Side-chain swaps in a minibinder against a bacterial glutaredoxin

The site on this glutaredoxin from Alphaproteobacteria posed a mixed chemical problem. Aromatic rings and prolines lay around a pair of cysteines, close to charged side chains and accessible backbone groups. A binder had to cover nonpolar surface while compensating any polar group that it cut off from water.

Target sequence: MANIEVYTTPFCPFCHRAKSLLESKGVSFTEIDVMMEPAKRSEMRERAGGRNTVPQVFIDGRHIGGCDDLTALDRAGGLDPLLGPQE

Starting minibinder, 88 residues: SEEYDRELREAIAFMFRQFVRMVYKALGEDPGNPDEYVEDFARRMAEKYRRKHPGEEKVTEEVTERLFIELQPEMREAVLEYHRRQLQ

Structure prediction before any mutation:
Amino acid sequence: MANIEVYTTPFCPFCHRAKSLLESKGVSFTEIDVMMEPAKRSEMRERAGGRNTVPQVFIDGRHIGGCDDLTALDRAGGLDPLLGPQE
Amino acid sequence: SEEYDRELREAIAFMFRQFVRMVYKALGEDPGNPDEYVEDFARRMAEKYRRKHPGEEKVTEEVTERLFIELQPEMREAVLEYHRRQLQ
């Protein structure tokens, strides 16, 4: 199973959209809430190449990007291979 | 545009609905059905936001971050007002 991490805040509509896409694939993921967590937001920024918006999605440590990037990857047929076999 | 207006209202409605849920969870109370109140809030705030940012025509991740920051005072006041009405 892929190790999926999503940096979010509770009030972020694009975070909800990104999570819904992943859920539609039948996968689980770790949600990292950065609201009122400056250290975790800094960690996200460093891992995301300086991007400071949520969501930011990582699969097996690889930076996928935000909601638009995840959606584009899925539309191109590149997401499912990264997620691997589903249980 | 009408599509931008709709997207903006939907984003704000999502944010405020989550905010209402968070506050009522902290209170240990039932929010009832805030849907109509949330939609009215979203309509009013979308109009206010458009006036403040007339050059914007797409709801992006950066727009939603700005929305949350700018609307926090209004969301706080609106949820307190909703709560007061529910107590009447």

Nothing here was measured; all structures and binding outcomes were computed predictions.

In the starting model, the binder's first helix laid Phe14, Met15, Gln18, Phe19 and Met22 against the target's stretch from Phe11 to His16. The binder's third helix contributed Glu61, Thr64, Glu65 and Phe68, with Val59 reaching in from the preceding loop. Each mutant was compared with its parent, the best design up to that point, and its swaps were carried forward only if it did better.

In the A11L, F14M, Q18E mutant, the predicted interaction with the target was greatly weakened, and no reliable pose emerged. Binder Phe14 had rested against target Phe11, Cys12, Pro13 and His16, while binder Gln18 lay on target Phe11 and binder Ala11 grazed target Pro13. Losing the broad ring, putting a charge beside an aromatic face and crowding the proline were all plausible costs that could not be separated.

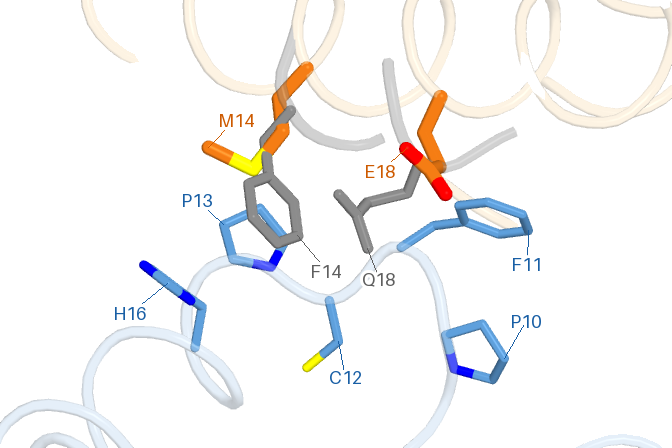
F14M and Q18E, with old side chains in gray, new ones in orange, and target Pro10, Phe11, Cys12, Pro13 and His16 in blue. Dashes in these pictures mark polar contacts in a single prediction; some don't hold up in repeat predictions, and the text doesn't count them.

When A11I, E65L and F68V were modeled together, the complex was severely destabilized and could not be placed with confidence. Binder Glu65 had formed a salt bridge with target Arg41 and a hydrogen bond to the backbone of target Val54, neither of which a leucine side chain could make. Valine might also have fallen short of target Phe11, which binder Phe68 had reached.

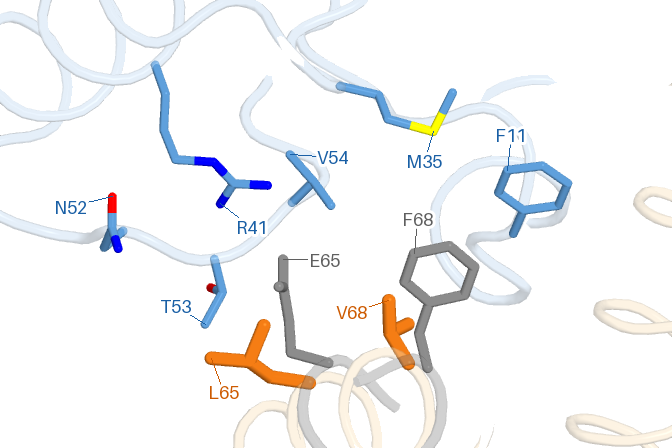
E65L and F68V laid onto the parent's pose, near target Phe11, Arg41, Thr53 and Val54.

With the parent as the baseline, E2P, M22R and T60S left predicted affinity about level. Binder position 2 stayed out of steady contact, and Ser60 brushed target Phe14 as threonine had. Binder Arg22 kept methionine's contact with target Phe11 and extended to Pro10, suggesting that arginine's hydrocarbon stem could do similar work. The starting design remained the parent.

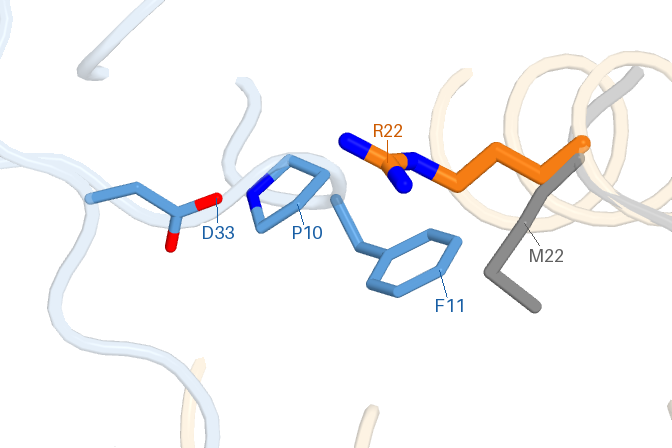
M22R beside target Pro10, Phe11 and Asp33.

In the E65N mutant, the computed interaction was weakened. The shorter, neutral side chain gave up the salt bridge to target Arg41 and the bond to the Val54 backbone, and only skimmed target Thr53. Nearby, binder Glu61 gained contact with target Gly66 but lost its hydrogen bond to Thr53. In this background, the lost polar contacts apparently went uncompensated.

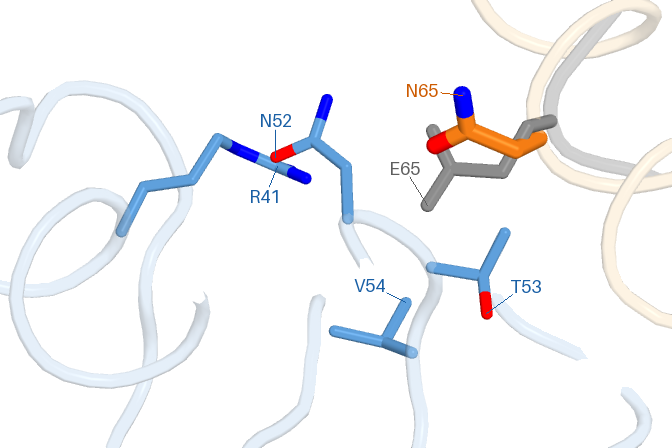
E65N with target Arg41, Asn52, Thr53 and Val54.

When F19M and E65N were modeled together, the stability of the complex was essentially unaffected. Binder Met19 lay on target Phe11 as phenylalanine had, and binder Asn65 only grazed target Arg41. Binder Gln18 gained a hydrogen bond to the target's Pro10 backbone. Meanwhile, binder Val59 loosened from target Phe14, and binder Glu61 lost its bond to target Thr53 and approached the like charge of Asp68. Methionine seemed to offset the cost of E65N, but the pair was not kept.

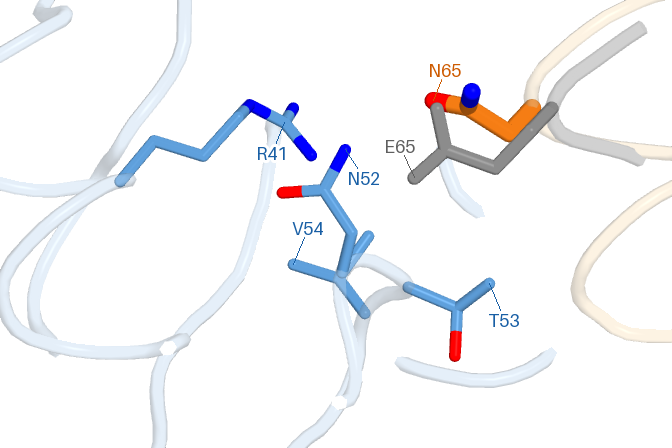
E65N in the double mutant, near target Arg41, Asn52, Thr53 and Val54.

Relative to the parent, T60W and E61V sharply lowered predicted affinity and left no trustworthy pose. Binder Glu61 had lain against target Phe14 and Pro55 while hydrogen bonding to Thr53 and the Cys67 backbone. Valine had neither that reach nor those polar atoms, although the bulky tryptophan in the binder's loop could also have interfered.

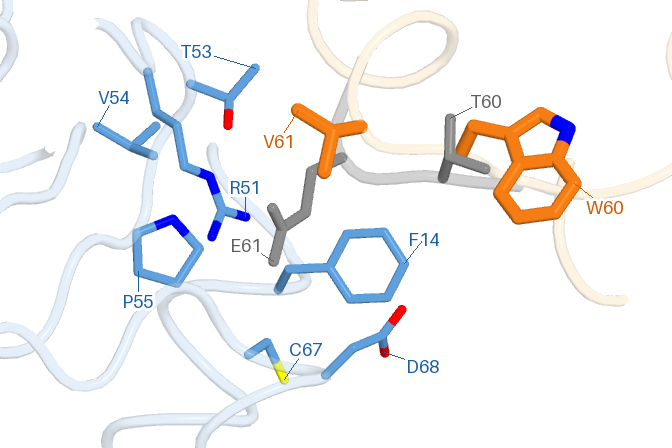
E61V and T60W laid onto the parent's pose, near target Phe14, Thr53, Pro55 and Cys67.

In the Q18R mutant, the predicted interaction was preserved. Binder Arg18 still lay along target Phe11 and added a hydrogen bond to the backbone of target Pro10. That bond brought no clear gain, perhaps because it merely replaced bonds to water, and the parent stayed the same.

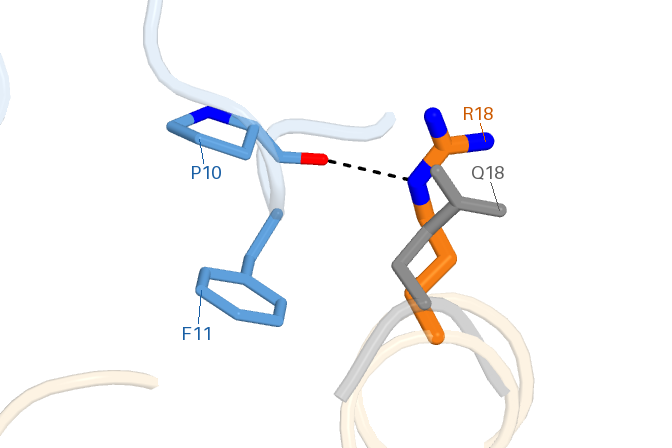
Q18R next to target Pro10 and Phe11.

Modeling F14L with F68T strongly destabilized the complex, leaving its geometry uncertain. Both swaps removed binder rings that had touched target Phe11, one from the first helix and one from the third. Leucine remained nonpolar but lacked a flat face, and threonine was small and partly polar, so poorer coverage of that patch was a reasonable explanation.

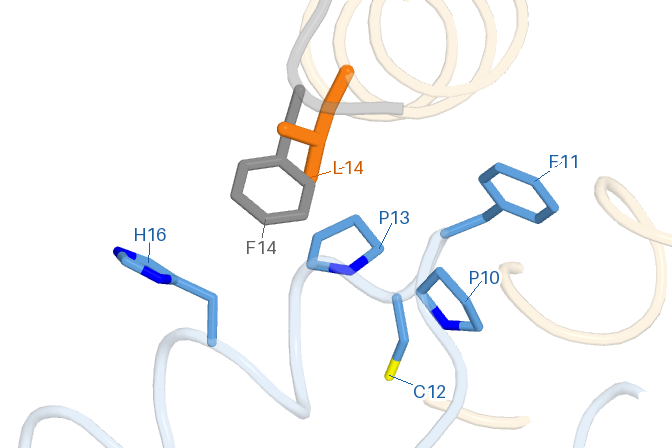
F14L with target Pro10, Phe11, Cys12, Pro13 and His16.

Against the parent, T64S kept expected affinity at about baseline. Binder Thr64 had touched target Pro13 and Phe14, and serine, lacking the methyl group, retained only the contact with Phe14. The proline contact from this position therefore appeared dispensable. The swap was not adopted.

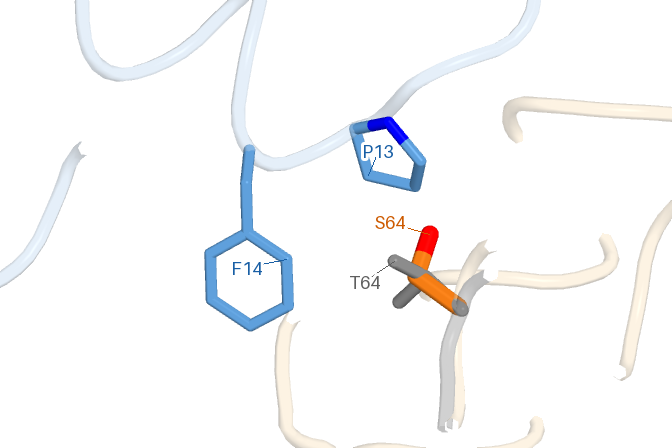
T64S beside target Pro13 and Phe14.

In the Q18R, T64S, E65N mutant, the predicted interaction was strengthened, and this design became the parent. Binder Arg18 lay on target Phe11, and binder Ser64 on target Phe14. This time binder Asn65 settled against target Thr53 and hydrogen bonded to the Val54 backbone. Binder Glu61 traded its bond to target Thr53 for contact with Gly66 and Cys67 and a bond to the Asp68 backbone, while binder Val59 eased away from target Phe14.

None of these swaps had helped alone, and E65N had hurt. Together they may have let the third helix sit slightly differently, where its polar groups better matched the target's backbone.

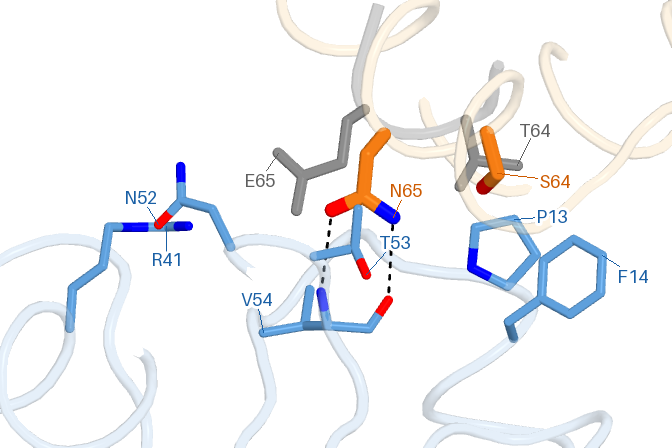
E65N and T64S with target Pro13, Phe14, Arg41, Thr53 and Val54.

When V59Y, T60I and E61Y were modeled on the new parent, the complex was heavily destabilized, with no dependable pose. Binder Glu61 had hydrogen bonded to the backbone of target Cys67 and Asp68, an arrangement well suited to a carboxylate and probably beyond tyrosine. Larger residues at binder positions 59 and 60, previously just skimming target Phe14, might have added crowding.

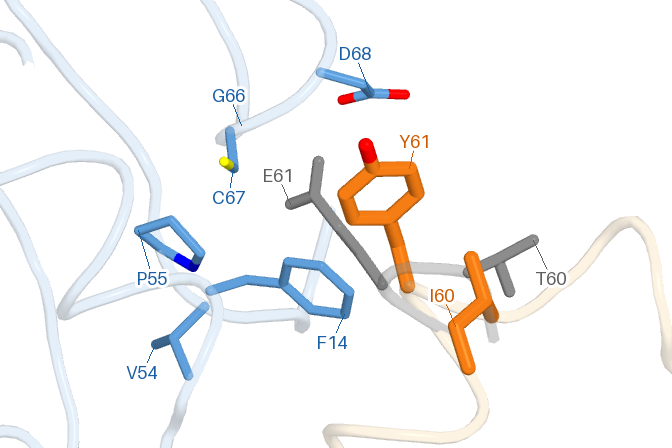
E61Y and T60I near target Phe14, Gly66, Cys67 and Asp68.

Compared with the parent, M15W and E61H greatly lowered computed affinity, and no convincing bound arrangement was found. Histidine removed the like-charge pairing between binder Glu61 and target Asp68, but also the carboxylate that engaged the backbone there. Tryptophan may separately have been too large for the place where binder Met15 met target Pro13.

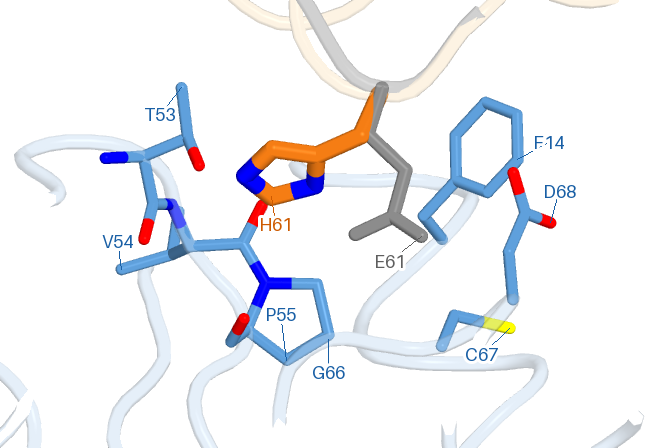
E61H laid onto the parent's pose, with target Phe14, Gly66, Cys67 and Asp68.

In the K48R, V79A mutant, the modeled interaction was strengthened, and both swaps entered the parent. Position 48 lay in the binder's second helix and position 79 in its third, and neither made steady contact with the target before or after. The contacts did not explain this gain, and neither swap could be credited alone.

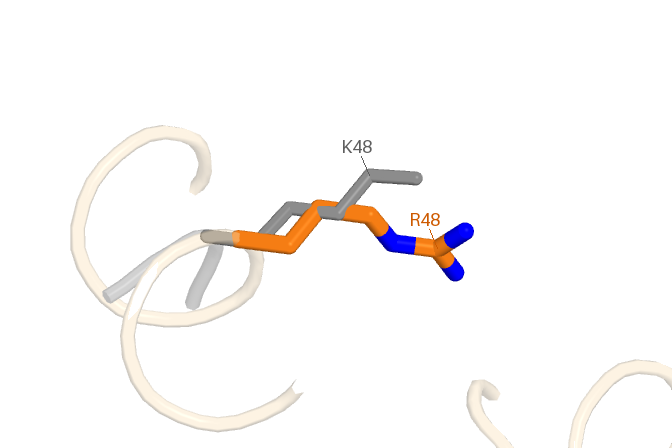
K48R on the binder, with no target residue near enough to be drawn.

When F14R, T60D and F68M were modeled, the complex was badly destabilized and had no well-defined pose. Arginine put a charge where binder Phe14 had covered a largely nonpolar patch, and methionine replaced the binder's Phe68 ring beside target Phe11. The result fitted a need for aromatic coverage, though the new loop aspartate could have contributed.

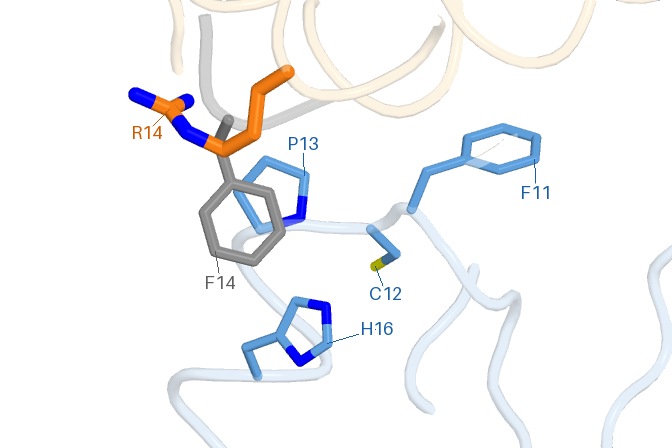
F14R with target Phe11, Cys12, Pro13 and His16.

With the parent as the reference, A11L, F14V and R18L cut predicted affinity steeply, and the binder could not be reliably positioned. Valine was probably too short to span the target surface from Phe11 to His16 as binder Phe14 had. However, binder Ala11 had again been enlarged beside target Pro13, and binder Arg18 had been taken off target Phe11, so the cause remained ambiguous.

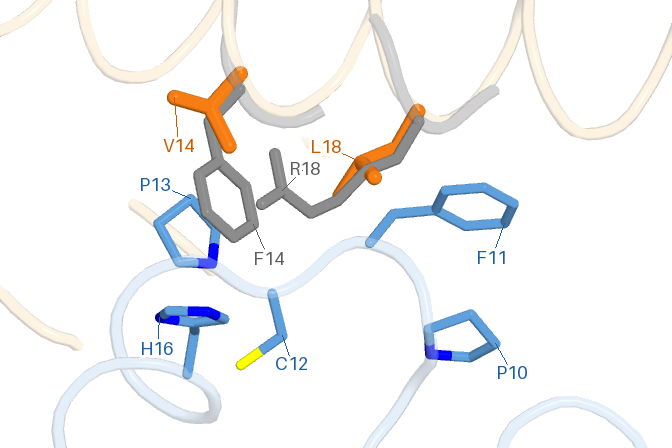
F14V and R18L near target Pro10, Phe11, Pro13 and His16.

In the V59W, N65L mutant, the predicted interaction was much weakened. Binder Trp59 gained firm contact with target Phe14, and binder Glu7 formed a salt bridge with target Arg17. Binder Leu65, however, lost both target Thr53 and the bond to the Val54 backbone, and binder Glu61 no longer nestled against target Cys67. The new contacts seemed a poor exchange for the close fit of the third helix.

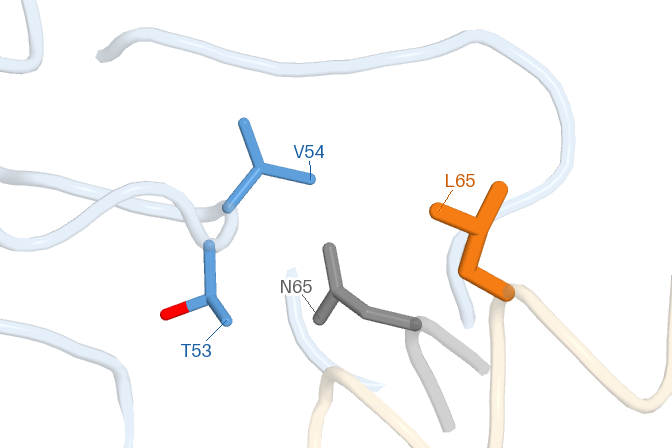
N65L beside target Thr53 and Val54.

When F19M was modeled alone, the complex was stabilized, and the swap was carried forward. Both side chains lay against target Phe11, so no change of partner accounted for the gain. Flexible methionine may have fitted better than a rigid ring among the binder residues surrounding that phenylalanine. This agreed with its earlier apparent compensation for E65N.

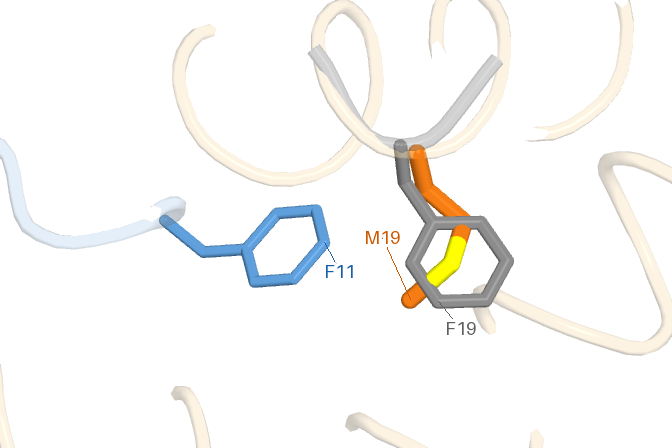
F19M against target Phe11.

From this new baseline, E61S greatly lowered predicted affinity. Binder Ser61 still touched target Phe14, but lost the contacts with target Gly66 and Cys67 and the hydrogen bonds to the Cys67 and Asp68 backbone. This single swap isolated position 61. It suggested that glutamate's reach and hydrogen bonding outweighed any repulsion from target Asp68, consistent with the mutants carrying valine, tyrosine or histidine there.

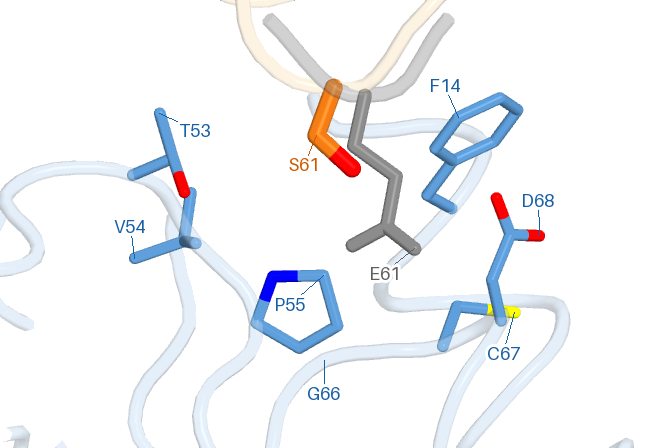
E61S with target Phe14, Gly66, Cys67 and Asp68.

In the M19F, P34V, T60S mutant, the computed interaction was weakened. The restored binder Phe19 still met target Phe11, binder loop position 34 remained without steady contact, and binder Ser60 only brushed target Phe14. Undoing F19M was the likeliest cause, although replacing a loop proline could also have affected the binder's shape.

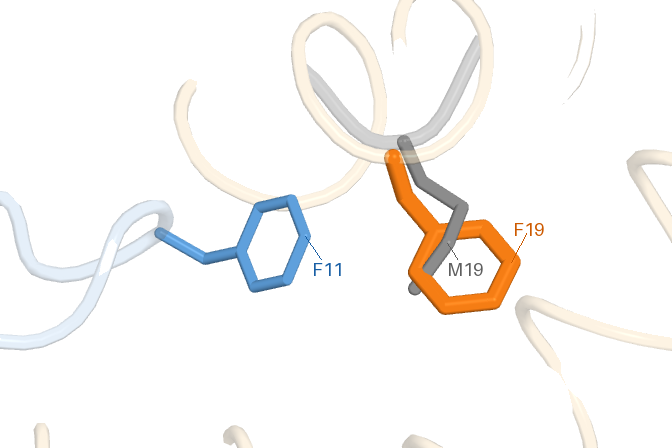
M19F beside target Phe11.

The best design overall carried Q18R, F19M, K48R, T64S, E65N and V79A. It was predicted to bind far better than the starting design, and its interface was modeled with confidence.

Final sequence: SEEYDRELREAIAFMFRRMVRMVYKALGEDPGNPDEYVEDFARRMAERYRRKHPGEEKVTEEVSNRLFIELQPEMREAALEYHRRQLQ

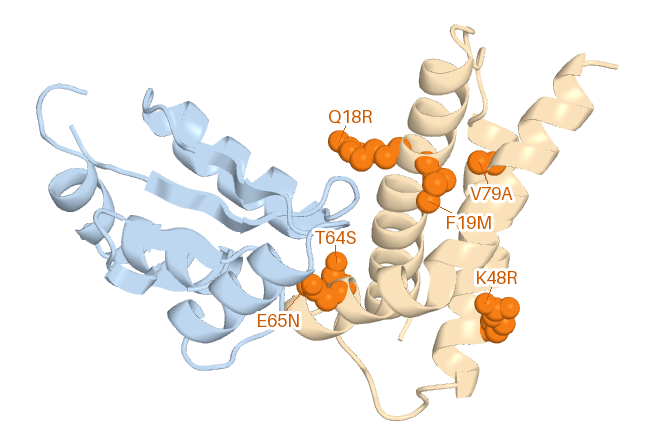
The whole final complex, with the target in pale blue, the binder in pale orange and the side chains that differ from the start as orange spheres.

Taken together, the predictions favored a binder that surrounded target Phe11 with rings and long, flexible side chains: Phe14, Met15, Arg18, Met19, Met22 and Phe68. Methionine was preferred to phenylalanine at binder position 19, and arginine appeared tolerable at 22. Every mutant that replaced binder Phe14 or Phe68, or enlarged Ala11, fared far worse, though always in company with other swaps.

Along the binder's third helix, the predictions favored polar side chains that met the target's backbone: Glu61 at target Cys67 and Asp68, and Asn65 at target Val54. Asparagine was part of a gain only alongside binder Arg18 and the small Ser64, which rested on target Phe14. The changes to avoid, by these predictions, were stripping the rings from binder positions 14 and 68, putting leucine at 65 and, on the most direct evidence, giving up glutamate at 61.